# Fitting a nanobody to a cold-shock domain

An exposed aromatic surface bordered by charged side chains poses a chemical problem: a binder has to cover the rings without leaving the nearby polar groups stripped of water and short of partners. The target here, a cold-shock domain (CSD) protein from Pedobacter, presents such a site, and the binder is a nanobody. Every structure and outcome below is computed, and none comes from a measurement.

Target sequence: MPRGTVKWYNPSRGFGFICPEDGTEFVFADCEKVVGHQKELKEGIEVDYQVLNLKNGKQAVEIKMLNRN

Starting nanobody: QVQLVESGGGLVQPGGSLRLSCVASGFSFSTNKELFMGWFRQAPGKEREGLSLIGTRTGAVTSYSDSVKGRFTISRDNAKNTVYLQMNSLKPEDTAVYYCVAIIMIRGSWTLYWGQGTQVTVSS

Predicted starting complex, target first:
Amino acid sequence: MPRGTVKWYNPSRGFGFICPEDGTEFVFADCEKVVGHQKELKEGIEVDYQVLNLKNGKQAVEIKMLNRN
Amino acid sequence: QVQLVESGGGLVQPGGSLRLSCVASGFSFSTNKELFMGWFRQAPGKEREGLSLIGTRTGAVTSYSDSVKGRFTISRDNAKNTVYLQMNSLKPEDTAVYYCVAIIMIRGSWTLYWGQGTQVTVSS
């Protein structure tokens, strides 16, 4: 399962990017793709995710935050 | 139709400077709603790397990629619907195609738009 760190998270707009652990291309992260009821992310938190390859780039889906503190 | 057009690329010697521009059409930076512009690059044989983003309404700038921090500066001019990347102290490792990105809320979803890219080559 891909794992990475959230970077450039904008809490008022609900998006950011995931910097993958393996050093591959940043993946766009919309907070609406977070698993569960609370659709939010946090700058610097580690996440597990899946990659959806779209014509305009990679998007993260089924995002799970690993550290909620 | 959203379009982003980069310019200002070219051949430059190590230690030199370039200023990239990205002119947007099909939407306006001069709006009450925040949208985000930014720069990514892709060096030969490498994945696309994010450099920085700027919010058009507030002017707030994200952290820069560690590879360019201290050397590159993002800015915008809302009256010209344009975002800039000032690149100083250029190195051969900065050789890449540089892409402008726009991140815009459309129908409740954040949507990304990319420019065609402009080539920057840093070589003696």

Numbering runs sequentially along each chain and follows no antibody scheme. Each round makes substitutions in the parent, the best design so far, and is judged against it.

## Across the three CDRs

Round 1 puts valine in place of the binder's Leu53 and Thr62 in CDR2, and lysine in place of Leu112 in CDR3. The starting nanobody cannot be placed reliably on the target, so its contacts are unknown. The combination is likely a setback. It too lacks a dependable pose, which leaves the cause open.

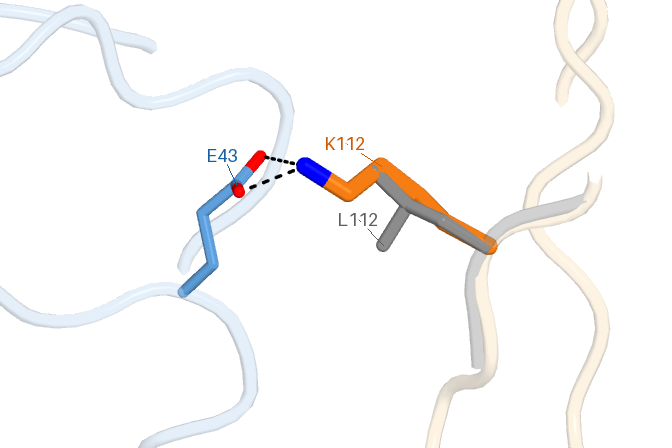
Lysine (orange) in place of Leu112 (gray), with target Glu43 (blue) and the parent overlaid on the variant's pose. In every panel, a dashed line is a polar contact in that particular model; the text counts only contacts that most of the models share.

Round 2 tries tryptophan in place of Thr62. If this large ring is introduced, binding is predicted to stay about the same, and the pose remains uncertain.

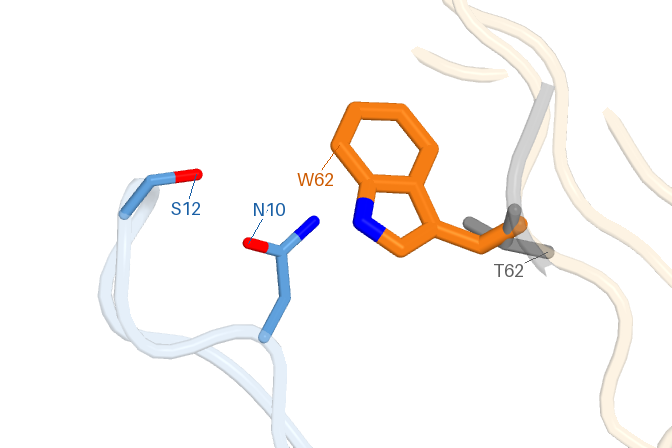
Tryptophan in place of Thr62, parent overlaid, with target Asn10 and Ser12.

Round 3 puts tryptophan in place of Ile103 in CDR3. The binder bearing it is expected to stick less well than the parent. The extra bulk may be hard to accommodate, though no trustworthy structure shows this.

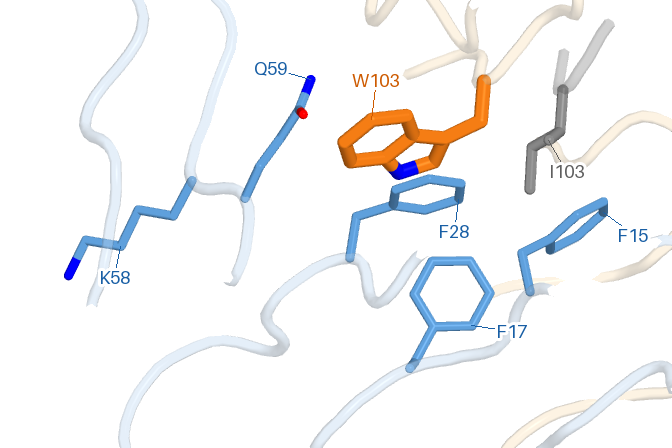
Tryptophan in place of Ile103, with target Phe15, Phe17 and Phe28.

Round 4 combines aspartate in place of Glu34 in CDR1, leucine in place of Thr62 and valine in place of Trp110 in CDR3. Evaluated by computation, the set neither helps nor hurts, and the binder's placement stays unresolved.

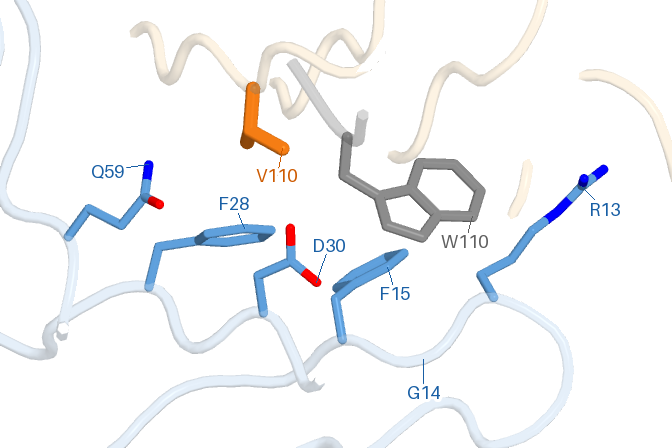
Valine in place of Trp110, with target Arg13, Phe15, Phe28 and Asp30.

Round 5 has leucine in place of Phe36 in CDR1, alanine in place of Thr62 and glutamine in place of Leu112. The prediction is that these leave binding roughly unchanged, again without a settled pose.

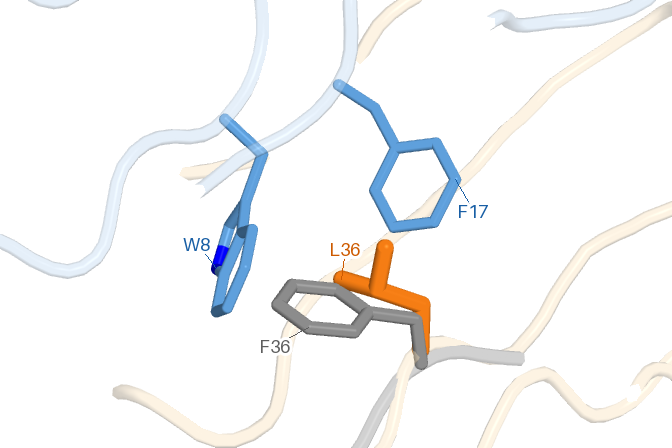
Leucine in place of Phe36, parent overlaid, with target Trp8 and Phe17.

Round 6 puts methionine in place of Phe36, asparagine in place of Ile103 and isoleucine in place of Leu112. After these substitutions, the nanobody is predicted to bind more loosely. None of them can be singled out as the cause.

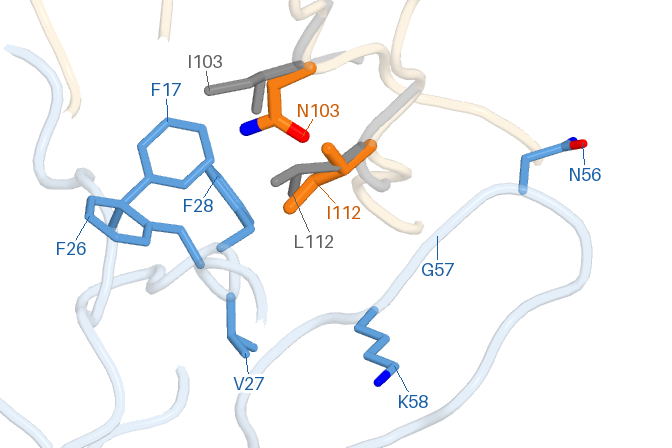
Isoleucine in place of Leu112 and asparagine in place of Ile103, parent overlaid, with target Phe17, Phe26, Phe28 and Asn56.

Round 7 tries isoleucine in place of Thr62, keeping the branched shape but dropping the hydroxyl. This is likely a wash. As with tryptophan, a more hydrophobic residue here does not settle the pose.

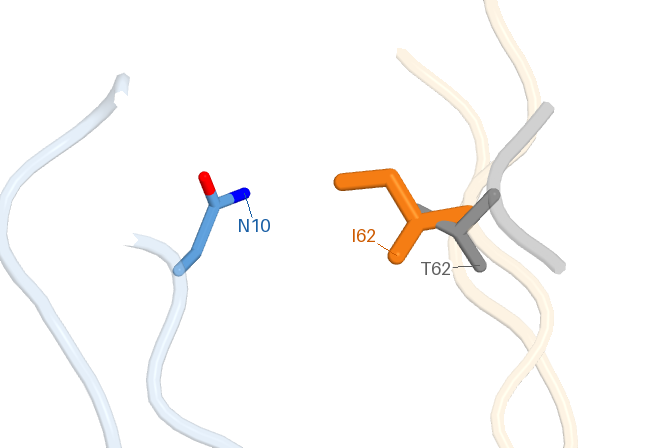
Isoleucine in place of Thr62, parent overlaid, with target Asn10.

## CDR3 and the loops beside it

Round 8 puts aspartate in place of Leu112. If this charge is introduced, binding is expected to weaken. The pose is unreliable, but this lone substitution suggests that the position prefers leucine's hydrocarbon to a carboxylate.

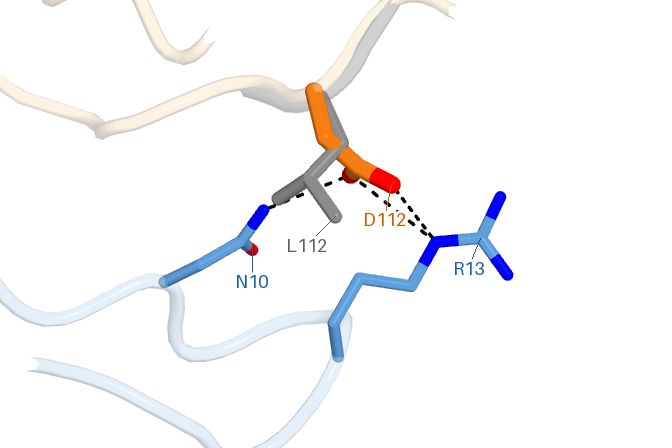
Aspartate in place of Leu112, parent overlaid, with target Asn10 and Arg13.

Round 9 installs amides: glutamine in place of Glu34, and asparagine in place of both Arg57 in CDR2 and Leu112. The binder bearing them is predicted to hold the target less well than the parent. Losing leucine may contribute, but there are no dependable contacts to check.

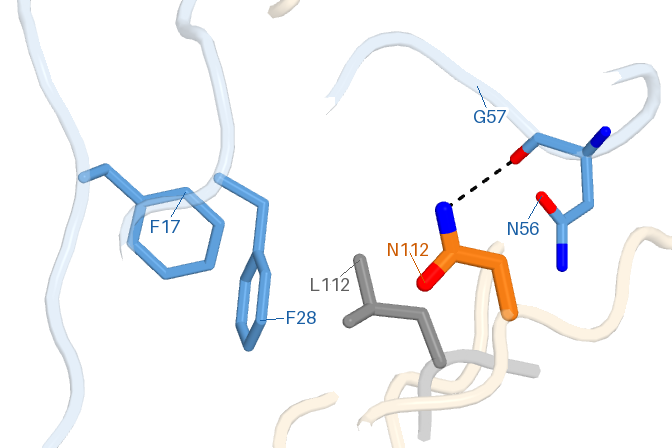
Asparagine in place of Leu112, with target Phe17, Phe28 and Asn56.

Round 10 tries threonine in place of Ser109 in CDR3. The added methyl group neither helps nor hurts computed binding, and the pose stays uncertain. The starting design is still the parent.

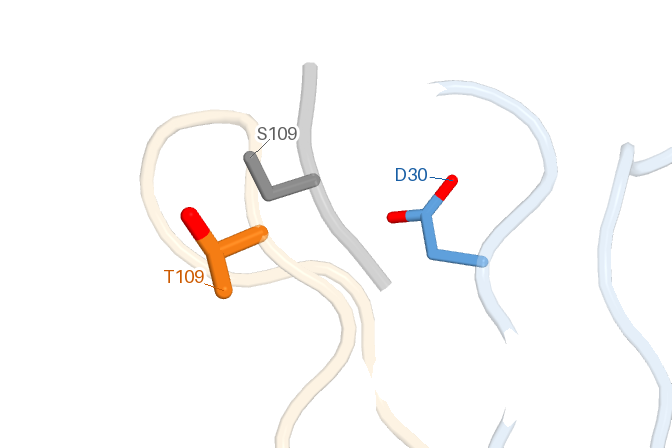
Threonine in place of Ser109, with target Asp30.

Round 11 puts valine in place of Phe36, exchanging a ring for a short, branched side chain. This is likely a large improvement, and the variant becomes the parent. The binder now has a defined pose, with Val36 against the target's Arg13 and Phe15. A reasonable inference is that phenylalanine is too bulky to let the surfaces meet.

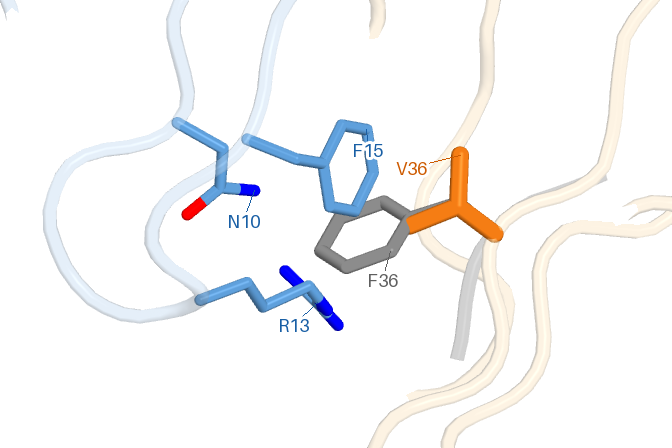
Valine in place of Phe36, with target Asn10, Arg13 and Phe15.

Round 12 tries isoleucine in place of Leu112, which rests on the target's Phe17 and Phe28 and hydrogen-bonds through its backbone to Asn56. After this substitution, the nanobody is expected to bind more loosely. Ile112 keeps Phe17 and Asn56 but loses Phe28, and hydrogen bonds from binder Glu34 to target Arg13 and from binder Ser63 to target Trp8 disappear. Branching closer to the backbone may shift how the binder sits.

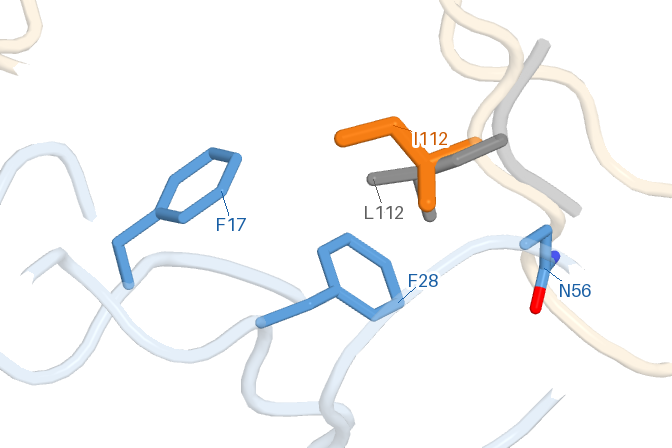
Isoleucine in place of Leu112, with target Phe17, Phe28 and Asn56.

## Around the target's Arg13 and Phe15

Round 13 puts methionine in place of Val36, which touches the target's Arg13 and Phe15. This is likely a major setback, and the binder can no longer be placed with confidence. Methionine, like phenylalanine, probably needs more room than the site offers.

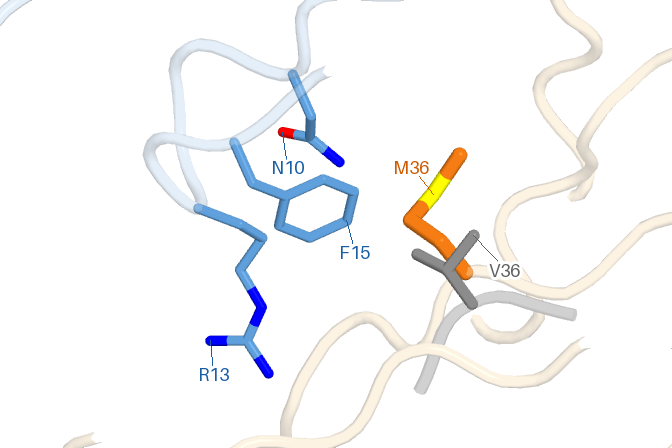
Methionine in place of Val36, with target Asn10, Arg13 and Phe15.

Round 14 tries arginine in place of Met105, a CDR3 residue with no lasting contact with the target. If arginine is introduced, binding is predicted to improve, so it joins Val36 in the parent. Arg105 hydrogen-bonds to the backbone of target Arg13. The gain plausibly comes from a long side chain tipped with hydrogen-bond donors, which methionine lacks.

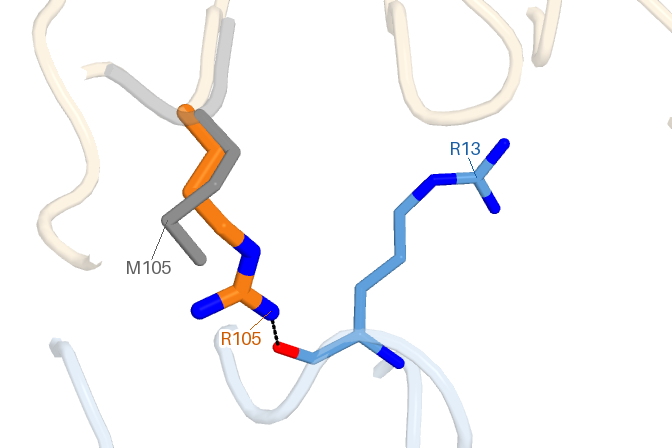
Arginine in place of Met105, with target Arg13.

Round 15 puts alanine in place of Val36, shortening the side chain that meets the target's Arg13 and Phe15. The binder bearing it is expected to stick far less well than the parent. Ala36 reaches only Phe15, and the binder's Glu34, Arg105 and Trp110 all lose their hydrogen bonds to Arg13. Valine may prop that arginine where its other partners can reach it.

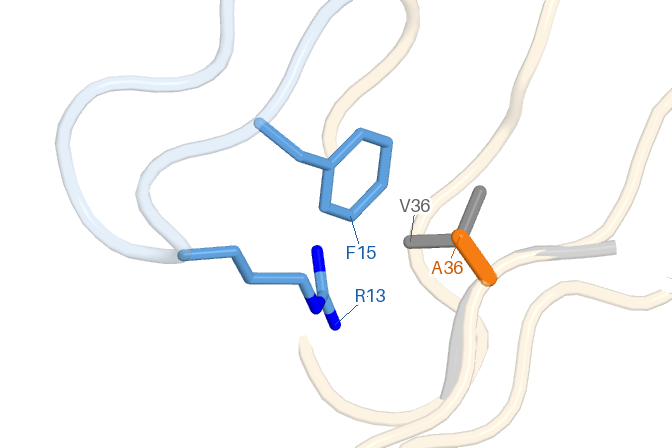
Alanine in place of Val36, with target Arg13 and Phe15.

Round 16 combines methionine in place of Val36, glutamine in place of Gly55 in CDR2 and lysine in place of Leu112. In the parent, Val36 meets target Arg13 and Phe15, Gly55 grazes Arg13, and Leu112 covers Phe17 and Phe28. In the computed evaluation, the set hurts binding badly, and the defined pose is lost. Methionine alone does that much, so the result says little about the other two.

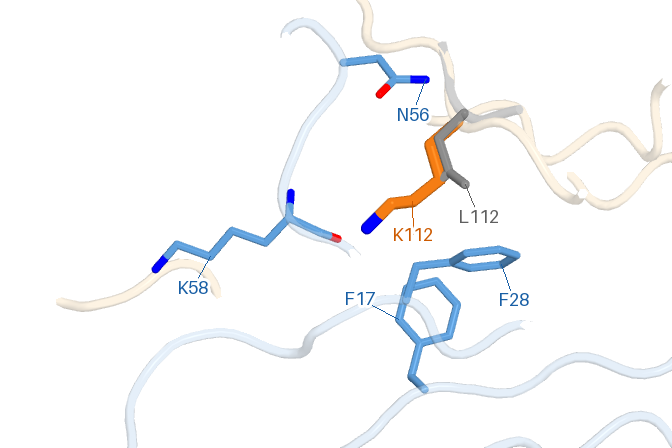
Lysine in place of Leu112, with the variant laid onto the parent's pose beside target Phe17, Phe28, Asn56 and Lys58.

## The aromatic face and its rim

Round 17 tries phenylalanine in place of Trp110, which lies against the target's Arg13, Phe15 and Phe28 and hydrogen-bonds to the Arg13 backbone. The prediction is that this weakens binding. Phe110 touches Gly14, Phe15, Phe28 and Asp30 but has no ring NH to make that bond, which may explain the loss. The binder's Arg57 also comes close to the like-charged Arg13.

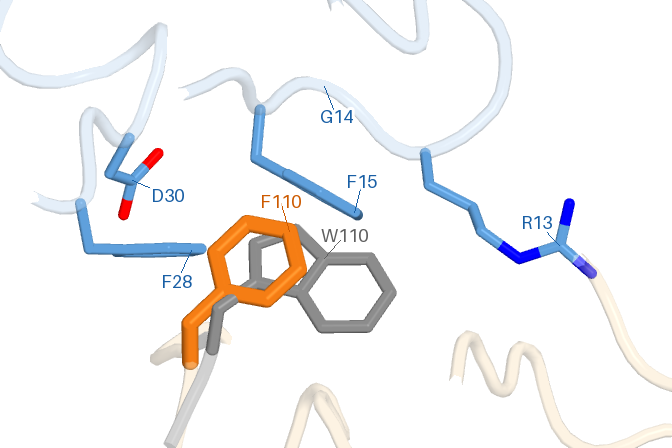
Phenylalanine in place of Trp110, with target Arg13, Gly14, Phe15, Phe28 and Asp30.

Round 18 again puts isoleucine in place of Leu112, over target Phe17 and Phe28, now in the parent carrying Arg105. After this substitution, the nanobody is predicted to bind much more loosely. Yet Ile112 keeps both rings and the backbone bond to Asn56, and binder Trp110 gains packing and a backbone hydrogen bond with target Asp30. The contacts do not explain this result.

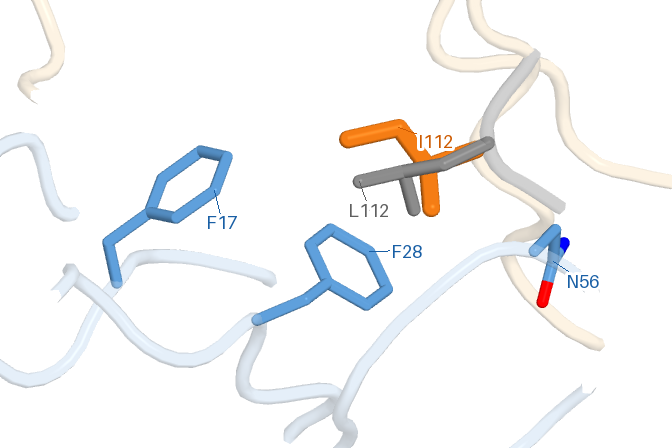
Isoleucine in place of Leu112, with target Phe17, Phe28 and Asn56.

Round 19 puts asparagine in place of Glu34 and valine in place of Leu35 in CDR1, with aspartate in place of Gly55. Glu34 hydrogen-bonds through its backbone to target Arg13, which the other two only brush. The set is likely an improvement and is carried forward.

Asn34 hydrogen-bonds to Arg13, Asp55 forms a salt bridge with it, and Val35 remains peripheral. Elsewhere in the binder, Lys33 gains a backbone bond to Arg13, Arg105 loses its bond, and Arg57 brings a like charge nearby. Pairing the target's arginine with a carboxylate is an appealing explanation, but no variant isolates it.

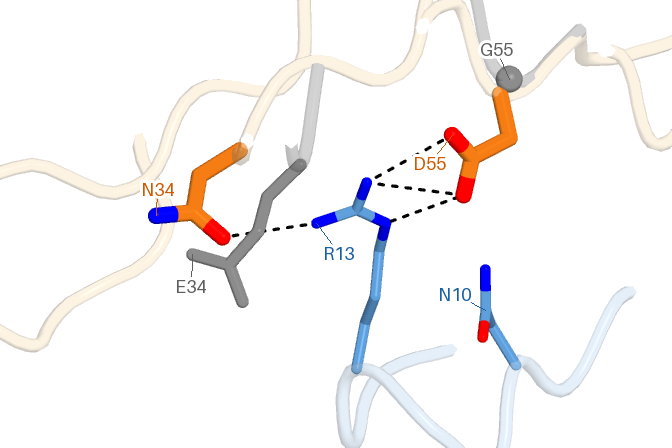
Asparagine in place of Glu34 and aspartate in place of Gly55, with target Asn10 and Arg13.

## The interface as a whole

The best design of the series carries Asn34, Val35, Val36, Asp55 and Arg105. It is predicted to bind far better than the start, and its interface is modelled with confidence.

Final nanobody: QVQLVESGGGLVQPGGSLRLSCVASGFSFSTNKNVVMGWFRQAPGKEREGLSLIDTRTGAVTSYSDSVKGRFTISRDNAKNTVYLQMNSLKPEDTAVYYCVAIIRIRGSWTLYWGQGTQVTVSS

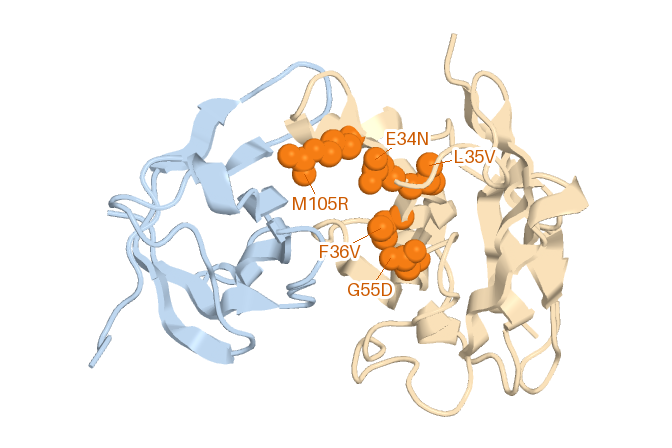
The final complex, with the target pale blue, the binder pale orange and the side chains that differ from the start as orange spheres.

The predictions favor a closely fitted hydrophobic cover for the target's rings. The binder's Phe40 and Leu53 meet Trp8 and Phe17, while its Ile103, Trp110 and Leu112 share Phe15, Phe17 and Phe28. Position 36 is best served by compact, branched valine, 103 by isoleucine over tryptophan, 110 by tryptophan and 112 by leucine. Position 62 looks tolerant, though it is varied only in designs with uncertain poses.

At the rim, they favor polar partners for target Arg13, supplied here by the Lys33 backbone, Asn34, Asp55 and Trp110. The nanobody's framework adds a salt bridge from Arg48 to target Glu25 and a hydrogen bond from Trp114 to the backbone of target Asn56.

They argue against phenylalanine, methionine or alanine at 36, against giving up the ring NH at 110, and against aspartate or even isoleucine at 112. On this surface, a hydrophobic side chain is expected to help most when its size and branching also fit.